Scientist: The target is a helix-turn-helix transcriptional regulator from an unclassified Methanosphaera, possibly just one domain of it.

Target sequence: MKRDDEIFENWGGPDCPIDATLELIGRKWVIAIIRDMFLGCKHFNEFKKNKRNLSNSVLSDTLKFMEEQGLIEKKVSDNNSRHNTEYYLTEKAKKLNVIIYDMLLYGLDVLNCDYDKIDDFQNRMKKGYGELLKIE

Starting nanobody, numbered sequentially along the chain: QVQLVESGGALVQPGGSLRLSCAASGFTGPPTMMRWYRQAPGKEREWVAGMGGMFGLISYEDSVKGRFTISRDDARNTVYLQMNSLKPEDTAVYYCNVEAAKEYWGQGTQVTVSS

Backbone model:
Amino acid sequence: MKRDDEIFENWGGPDCPIDATLELIGRKWVIAIIRDMFLGCKHFNEFKKNKRNLSNSVLSDTLKFMEEQGLIEKKVSDNNSRHNTEYYLTEKAKKLNVIIYDMLLYGLDVLNCDYDKIDDFQNRMKKGYGELLKIE
Amino acid sequence: QVQLVESGGALVQPGGSLRLSCAASGFTGPPTMMRWYRQAPGKEREWVAGMGGMFGLISYEDSVKGRFTISRDDARNTVYLQMNSLKPEDTAVYYCNVEAAKEYWGQGTQVTVSS
Repeated sequence: MKRDDEIFENWGGPDCPIDATLELIGRKWVIAIIRDMFLGCKHFNEFKKNKRNLSNSVLSDTLKFMEEQGLIEKKVSDNNSRHNTEYYLTEKAKKLNVIIYDMLLYGLDVLNCDYDKIDDFQNRMKKGYGELLKIE
Repeated sequence: QVQLVESGGALVQPGGSLRLSCAASGFTGPPTMMRWYRQAPGKEREWVAGMGGMFGLISYEDSVKGRFTISRDDARNTVYLQMNSLKPEDTAVYYCNVEAAKEYWGQGTQVTVSS
């Protein structure tokens, strides 16, 4: 009786691998912040660059969510200075590098993002992000 | 070998300006991030400004935003910090920091803002 069509009729929700991934990285700004951390950002204000409408409260809540989900770790100095808080990717979050790289490829190949009109744009973007995202 | 050498620190009156320079040498490729930090007497070192090597991700700590400008001259392999409207609270040793294959620090340059 348990045919494939019955299984797929109820597919979705927290047990679905795609939905589970979306619950993690589908929240606004999460994947963009992870991208920025691969690019070397680690201080709070470094994450705000080029993110229109990202308020301090939304950024703070997003970083808290990411920490709770095990995507980032917060490092505070021994004297608890808030100005020295740094954020680092966990090993769990580093495994998202290939997803971010495929998002780049989609933007280049399907959305035709050609920002600078340079002759070798696609190869330069693939090389640069390949290095920074540590794509093998 | 990688070297970072800061210069431009001086004694200046409140409201004055200084430009710090960080001459970089020995790098085999573009750095990931270039940053300025500062450390006031009796305080821990704090981040001031940062600039991405590839994508130009410029950002500032809130207390210096609008007064300080980070920039670079690729031809000279030099990172700058233009500091305007200086306040006594800006008194510190300023350090250049470059993140590449690993993290590199300069020895620092003293900025003193006093009347």

Colleague: The structures and binding effects here are all computed, not measured.

Scientist: What happens with I58D and S59P together, in the nanobody's CDR2?

Colleague: Predicted affinity is lower. I58 only grazes target K49, while S59 rests against target E46. The variant has no reliable pose, so either the added charge or proline's backbone constraint could be responsible.

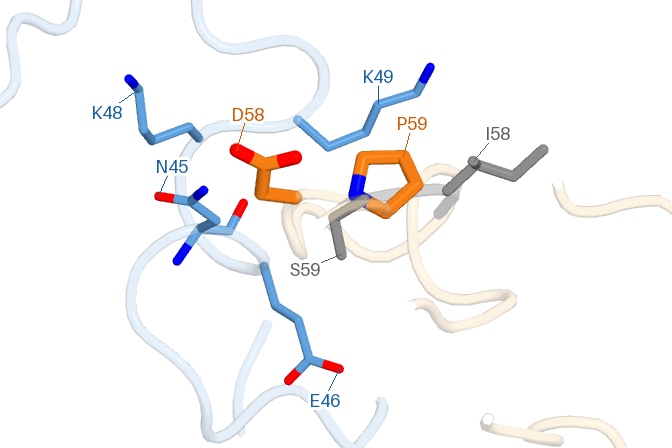
I58D and S59P on the earlier pose near target E46 and K49, with old side chains gray, new ones orange and target residues blue. These views use one predicted model apiece and draw its polar contacts as dashes; only those that persist from model to model count as bonds in the text.

Scientist: And R35G, in CDR1?

Colleague: It is strongly disfavored by the calculation. R35 forms a salt bridge with target E46, hydrogen-bonds to the target's G40 backbone and lies against its K42 and H43. Glycine has no side chain to do any of this, and no convincing pose emerges.

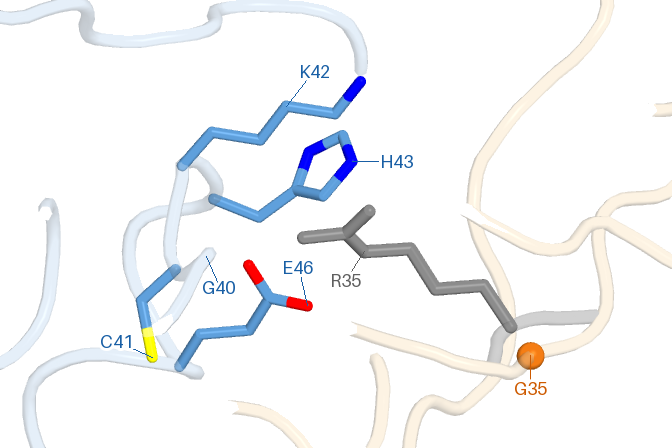
R35G on the earlier pose, beside target G40, K42, H43 and E46.

Scientist: How about G50D with F55Y, both in CDR2?

Colleague: The pair is predicted to destabilize the complex greatly, leaving the pose uncertain. G50 sits at the edge of target E46, which could repel aspartate. F55 lies on the target's L39, M125, Y129 and L132, a largely hydrophobic patch that may not welcome a hydroxyl. Their shares can't be separated here.

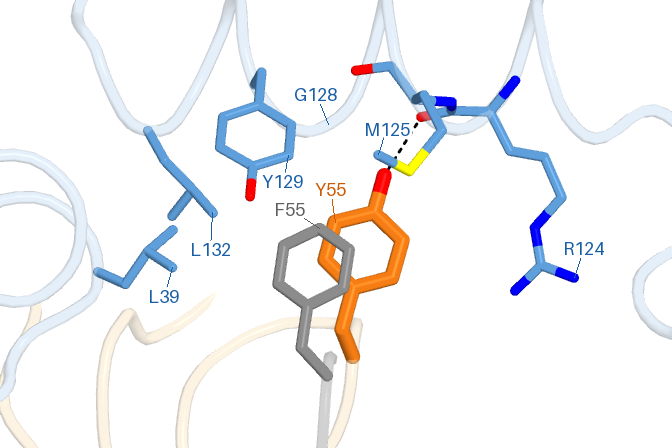
F55Y near target L39, M125, Y129 and L132.

Scientist: What does reversing a charge with R35E do?

Colleague: Predicted affinity is far lower, with no dependable pose. Although arginine sits near the positive target K42, its salt bridge to target E46 probably matters more, and glutamate would turn that attraction into repulsion.

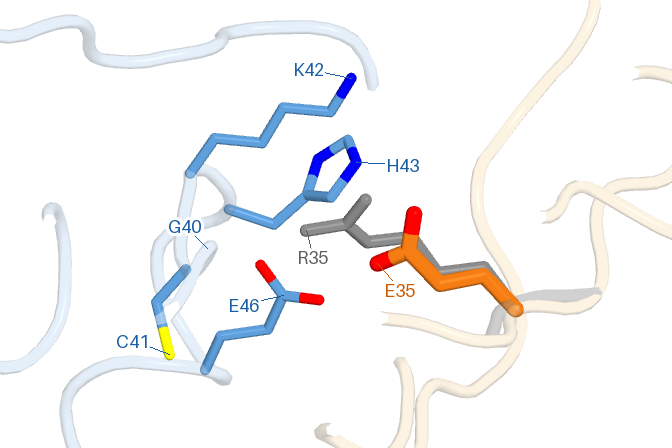
R35E on the earlier pose, near target K42 and E46.

Scientist: What about M54F, in CDR2?

Colleague: That is computed to be favorable, and becomes the working design. Methionine touches target G128 and L132; phenylalanine keeps both and reaches target E131, while binder M33 picks up target C41. A flat ring plausibly fits well where glycine leaves the target helix exposed.

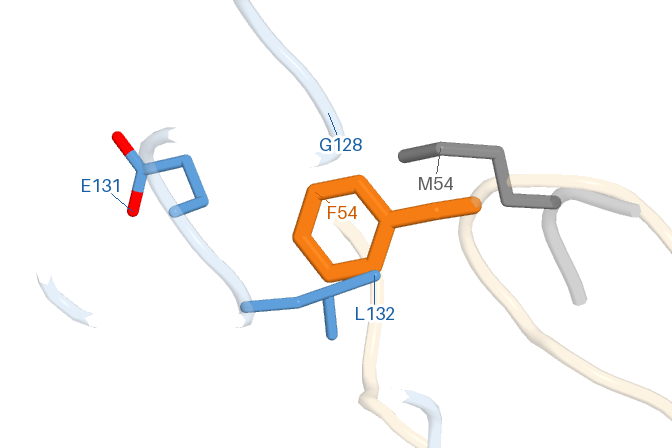
M54F with target G128, E131 and L132.

Scientist: And F55M next door?

Colleague: Predicted affinity is essentially unchanged, so the working design keeps F55. Methionine holds target L39 and M125 but gives up G128, Y129 and L132. Binder F54 trades target E131 for M125 and Y129, which may compensate.

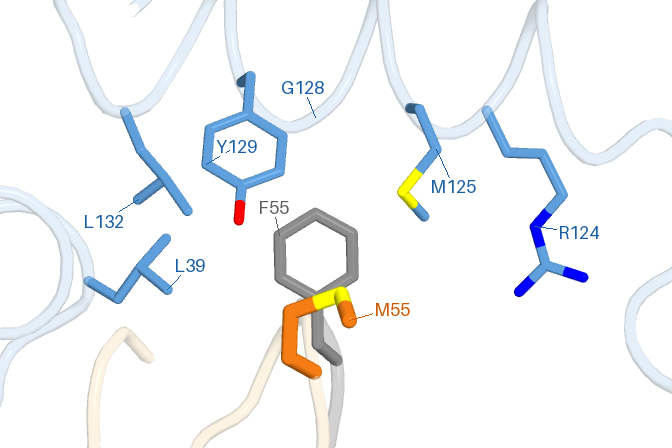
F55M with target L39, M125, G128, Y129 and L132.

Scientist: What if T32L in CDR1 comes with F55L?

Colleague: Together they are predicted to stabilize the complex, and both enter the working design. Position 32 moves from target L132 to L39 and G40. L55 retains only target M125, while binder F54 again exchanges E131 for M125 and Y129, and binder M33 loses target C41. The hydrophobic patch may be better shared out, but neither mutation is tested alone.

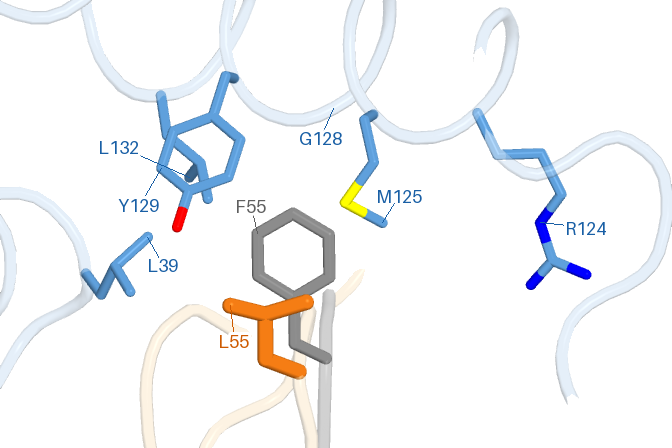
F55L near target L39, M125, Y129 and L132.

Scientist: How does G50R fare?

Colleague: It is computed to be highly unfavorable, and no trustworthy pose results. Glycine just brushes target E46. Arginine would complement that charge, so I suspect there is too little room.

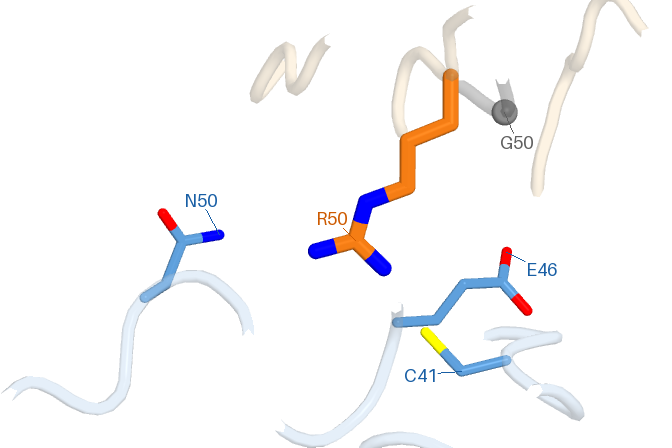
G50R near target C41, E46 and N50.

Scientist: And G50D by itself?

Colleague: Predicted affinity falls sharply. Aspartate presses on target E46, bringing like charges together, and binder R35 loses its packing on target H43. With both charges disfavored, crowding seems the common problem, probably compounded here by repulsion.

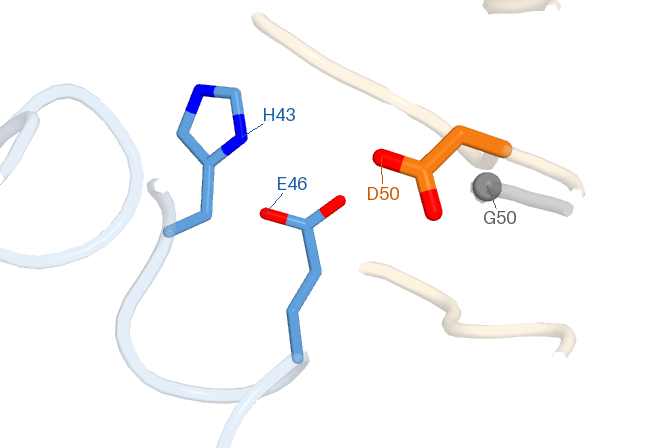
G50D beside target H43 and E46.

Scientist: What about E99D, in CDR3?

Colleague: The calculation strongly disfavors it. E99 skims target G40 and K42, and the shorter aspartate makes no lasting contact. So small a contact change doesn't explain so large an effect.

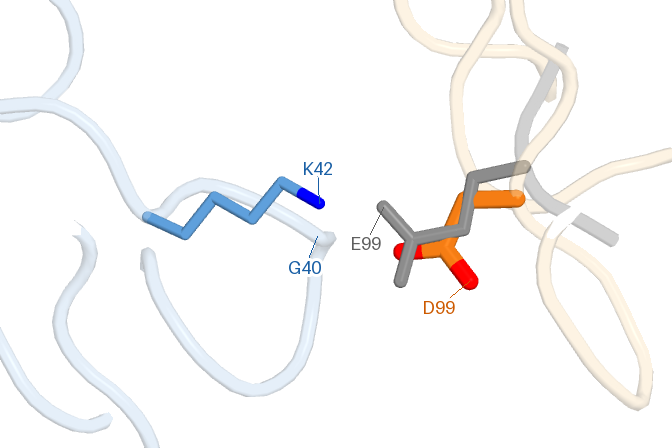
E99D near target G40 and K42.

Scientist: Suppose R35W is combined with E99Y.

Colleague: Predicted affinity is much lower, and the pose is unresolved. Tryptophan cannot replace arginine's salt bridge to target E46, and tyrosine removes a negative charge near target K42. Losing R35 could be enough, judging from the other variants there, but this pair doesn't isolate it.

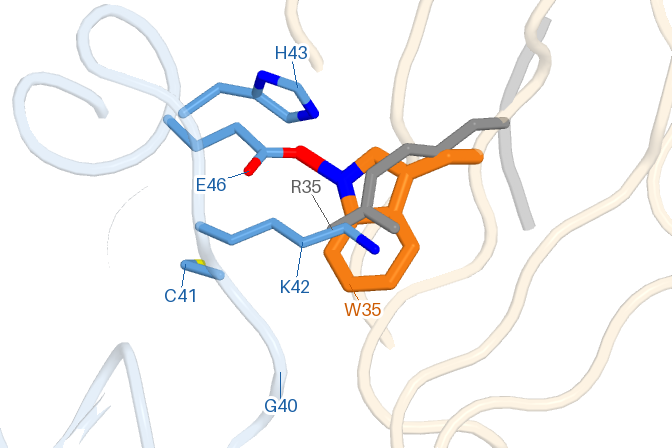
R35W near target G40, K42, H43 and E46.

Scientist: What do G52Q and L57Y do in CDR2?

Colleague: They are favored by the calculation, and the working design takes both. G52 has no steady contact, whereas glutamine reaches target L39. L57 hardly meets target N50, whereas tyrosine lies against target K49 and N50 and hydrogen-bonds to the latter. A ring with a polar tip seems suited to that loop, though either mutation could supply the gain.

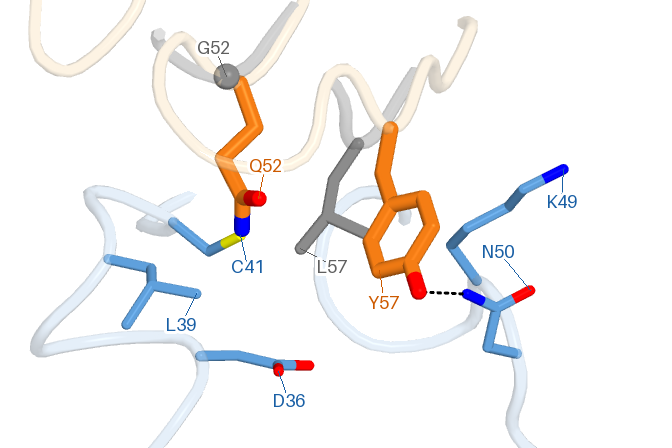
G52Q and L57Y with target L39, K49 and N50.

Scientist: And P31I in CDR1 with I58T?

Colleague: The pair is computed to be about neutral and isn't kept. Neither residue at 31 engages the target, and threonine grazes target K49 as isoleucine does. Nearby, binder L32 gains target L132, and binder Q52 swaps target L39 for C41.

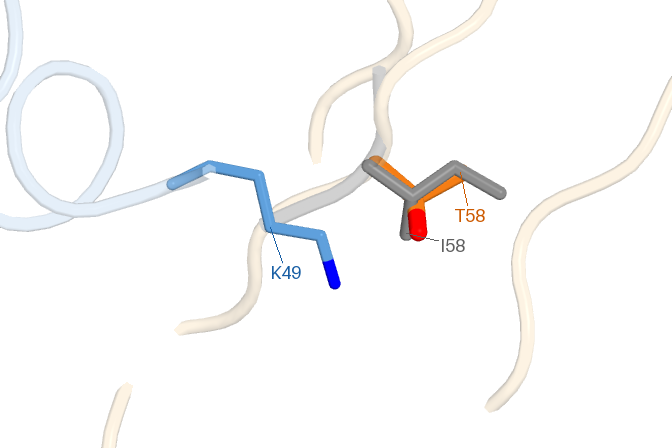
I58T near target K49.

Scientist: What about E99D together with A101D in CDR3?

Colleague: Predicted affinity stays about level, so the working design stands. Neither aspartate holds a target contact, nor does the original A101. Binder R45 and Q52 gain hydrogen bonds to target N84 and L39, while binder Y57 loses target N50. The earlier E99D penalty doesn't appear, but both A101D and the changed CDR2 distinguish this variant, so the reason is unclear.

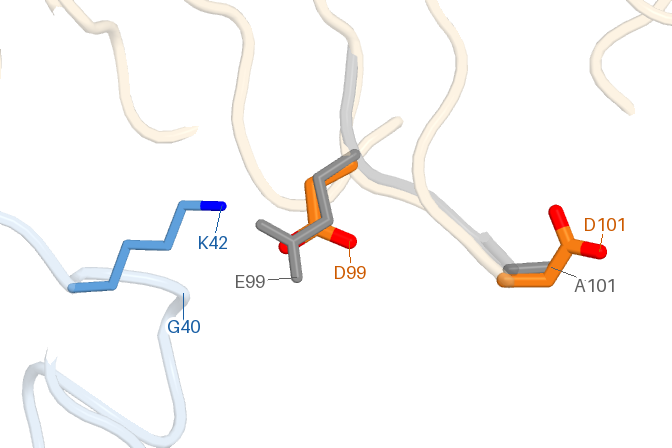
E99D and A101D, with target G40 and K42.

Scientist: Does G53A in CDR2 change anything?

Colleague: The calculation is largely indifferent, and glycine stays. Neither residue makes steady contact with the target. Binder R45 and Q52 gain the same hydrogen bonds as just before, and Y57 loses its bond to target N50, with no clear net effect.

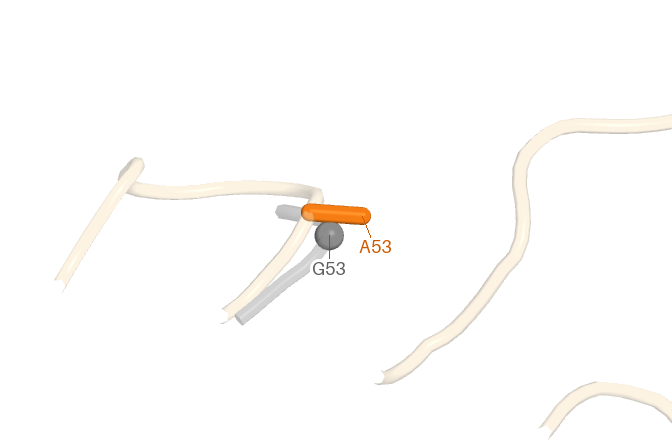
G53A, with no target residue close enough to draw.

Scientist: How does G50D behave now that Q52 and Y57 are present?

Colleague: It is still predicted to destabilize the complex, though less severely. Aspartate again crowds target E46. Binder R35 and Y37 lose their packing on target H43, and Y57 its hydrogen bond to target N50. New hydrogen bonds from binder Q52 and I58 to target L39 and K49 apparently don't make up for that.

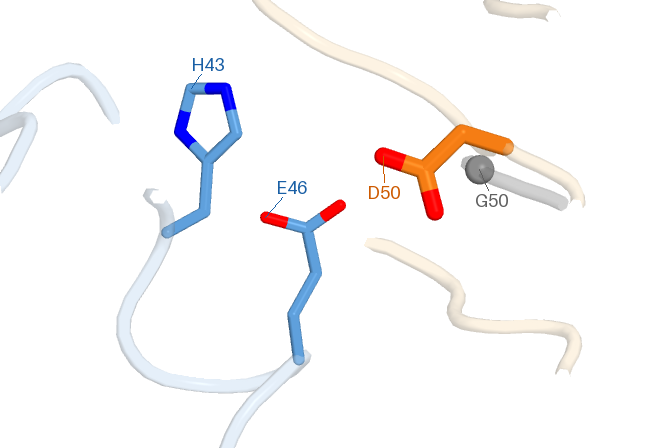
G50D next to target H43 and E46.

Scientist: And L32R with F54Y?

Colleague: That is computed to be very unfavorable, with no credible pose. L32 rests on target L39 and G40, and F54 spans the target's L39, M125, G128, Y129 and L132. Burying a charge or a hydroxyl there could be costly, but I can't say which matters more.

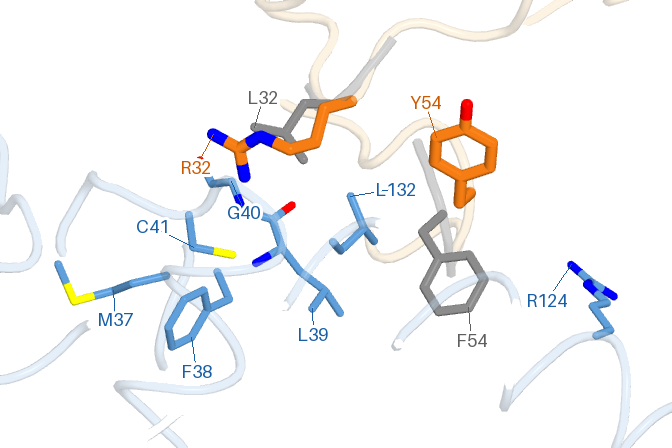
L32R and F54Y on the earlier pose, near target L39, G40 and L132.

Scientist: Which design comes out best overall?

Colleague: The one carrying T32L, G52Q, M54F, F55L and L57Y. Its predicted affinity is far higher than the starting nanobody's, and its modelled interface is moderately confident.

Its sequence is: QVQLVESGGALVQPGGSLRLSCAASGFTGPPLMMRWYRQAPGKEREWVAGMQGFLGYISYEDSVKGRFTISRDDARNTVYLQMNSLKPEDTAVYYCNVEAAKEYWGQGTQVTVSS

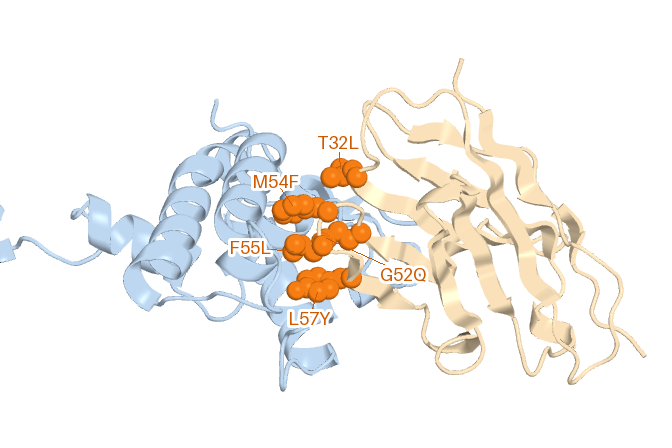
The final complex, with the target pale blue, the binder pale orange and the side chains changed from the start as orange spheres.

Scientist: So what does this target want from a binder?

Colleague: The predictions favor arginine at binder position 35, bridging to target E46 and bonding to the target's G40 backbone. Around it, binder Y37 and W47 lie against target H43, and binder E103 pairs with target K42, although those three are never varied.

They also favor hydrophobic cover for the target's L39 and its helix from M125 to L132. Phenylalanine at binder 54 does most of this, with leucines at 32 and 55 alongside; position 55 needn't be aromatic. Glutamine at 52 and tyrosine at 57 are favored as a pair, reaching target L39 and the K49 and N50 loop.

The calculations argue against replacing R35 or putting a charged side chain in place of binder G50. Shortening E99 is risky, as is pairing aspartate at 58 with proline at 59. Every variant that brings a charge or hydroxyl to binder 32, 54 or 55 is also disfavored, though each carries two mutations.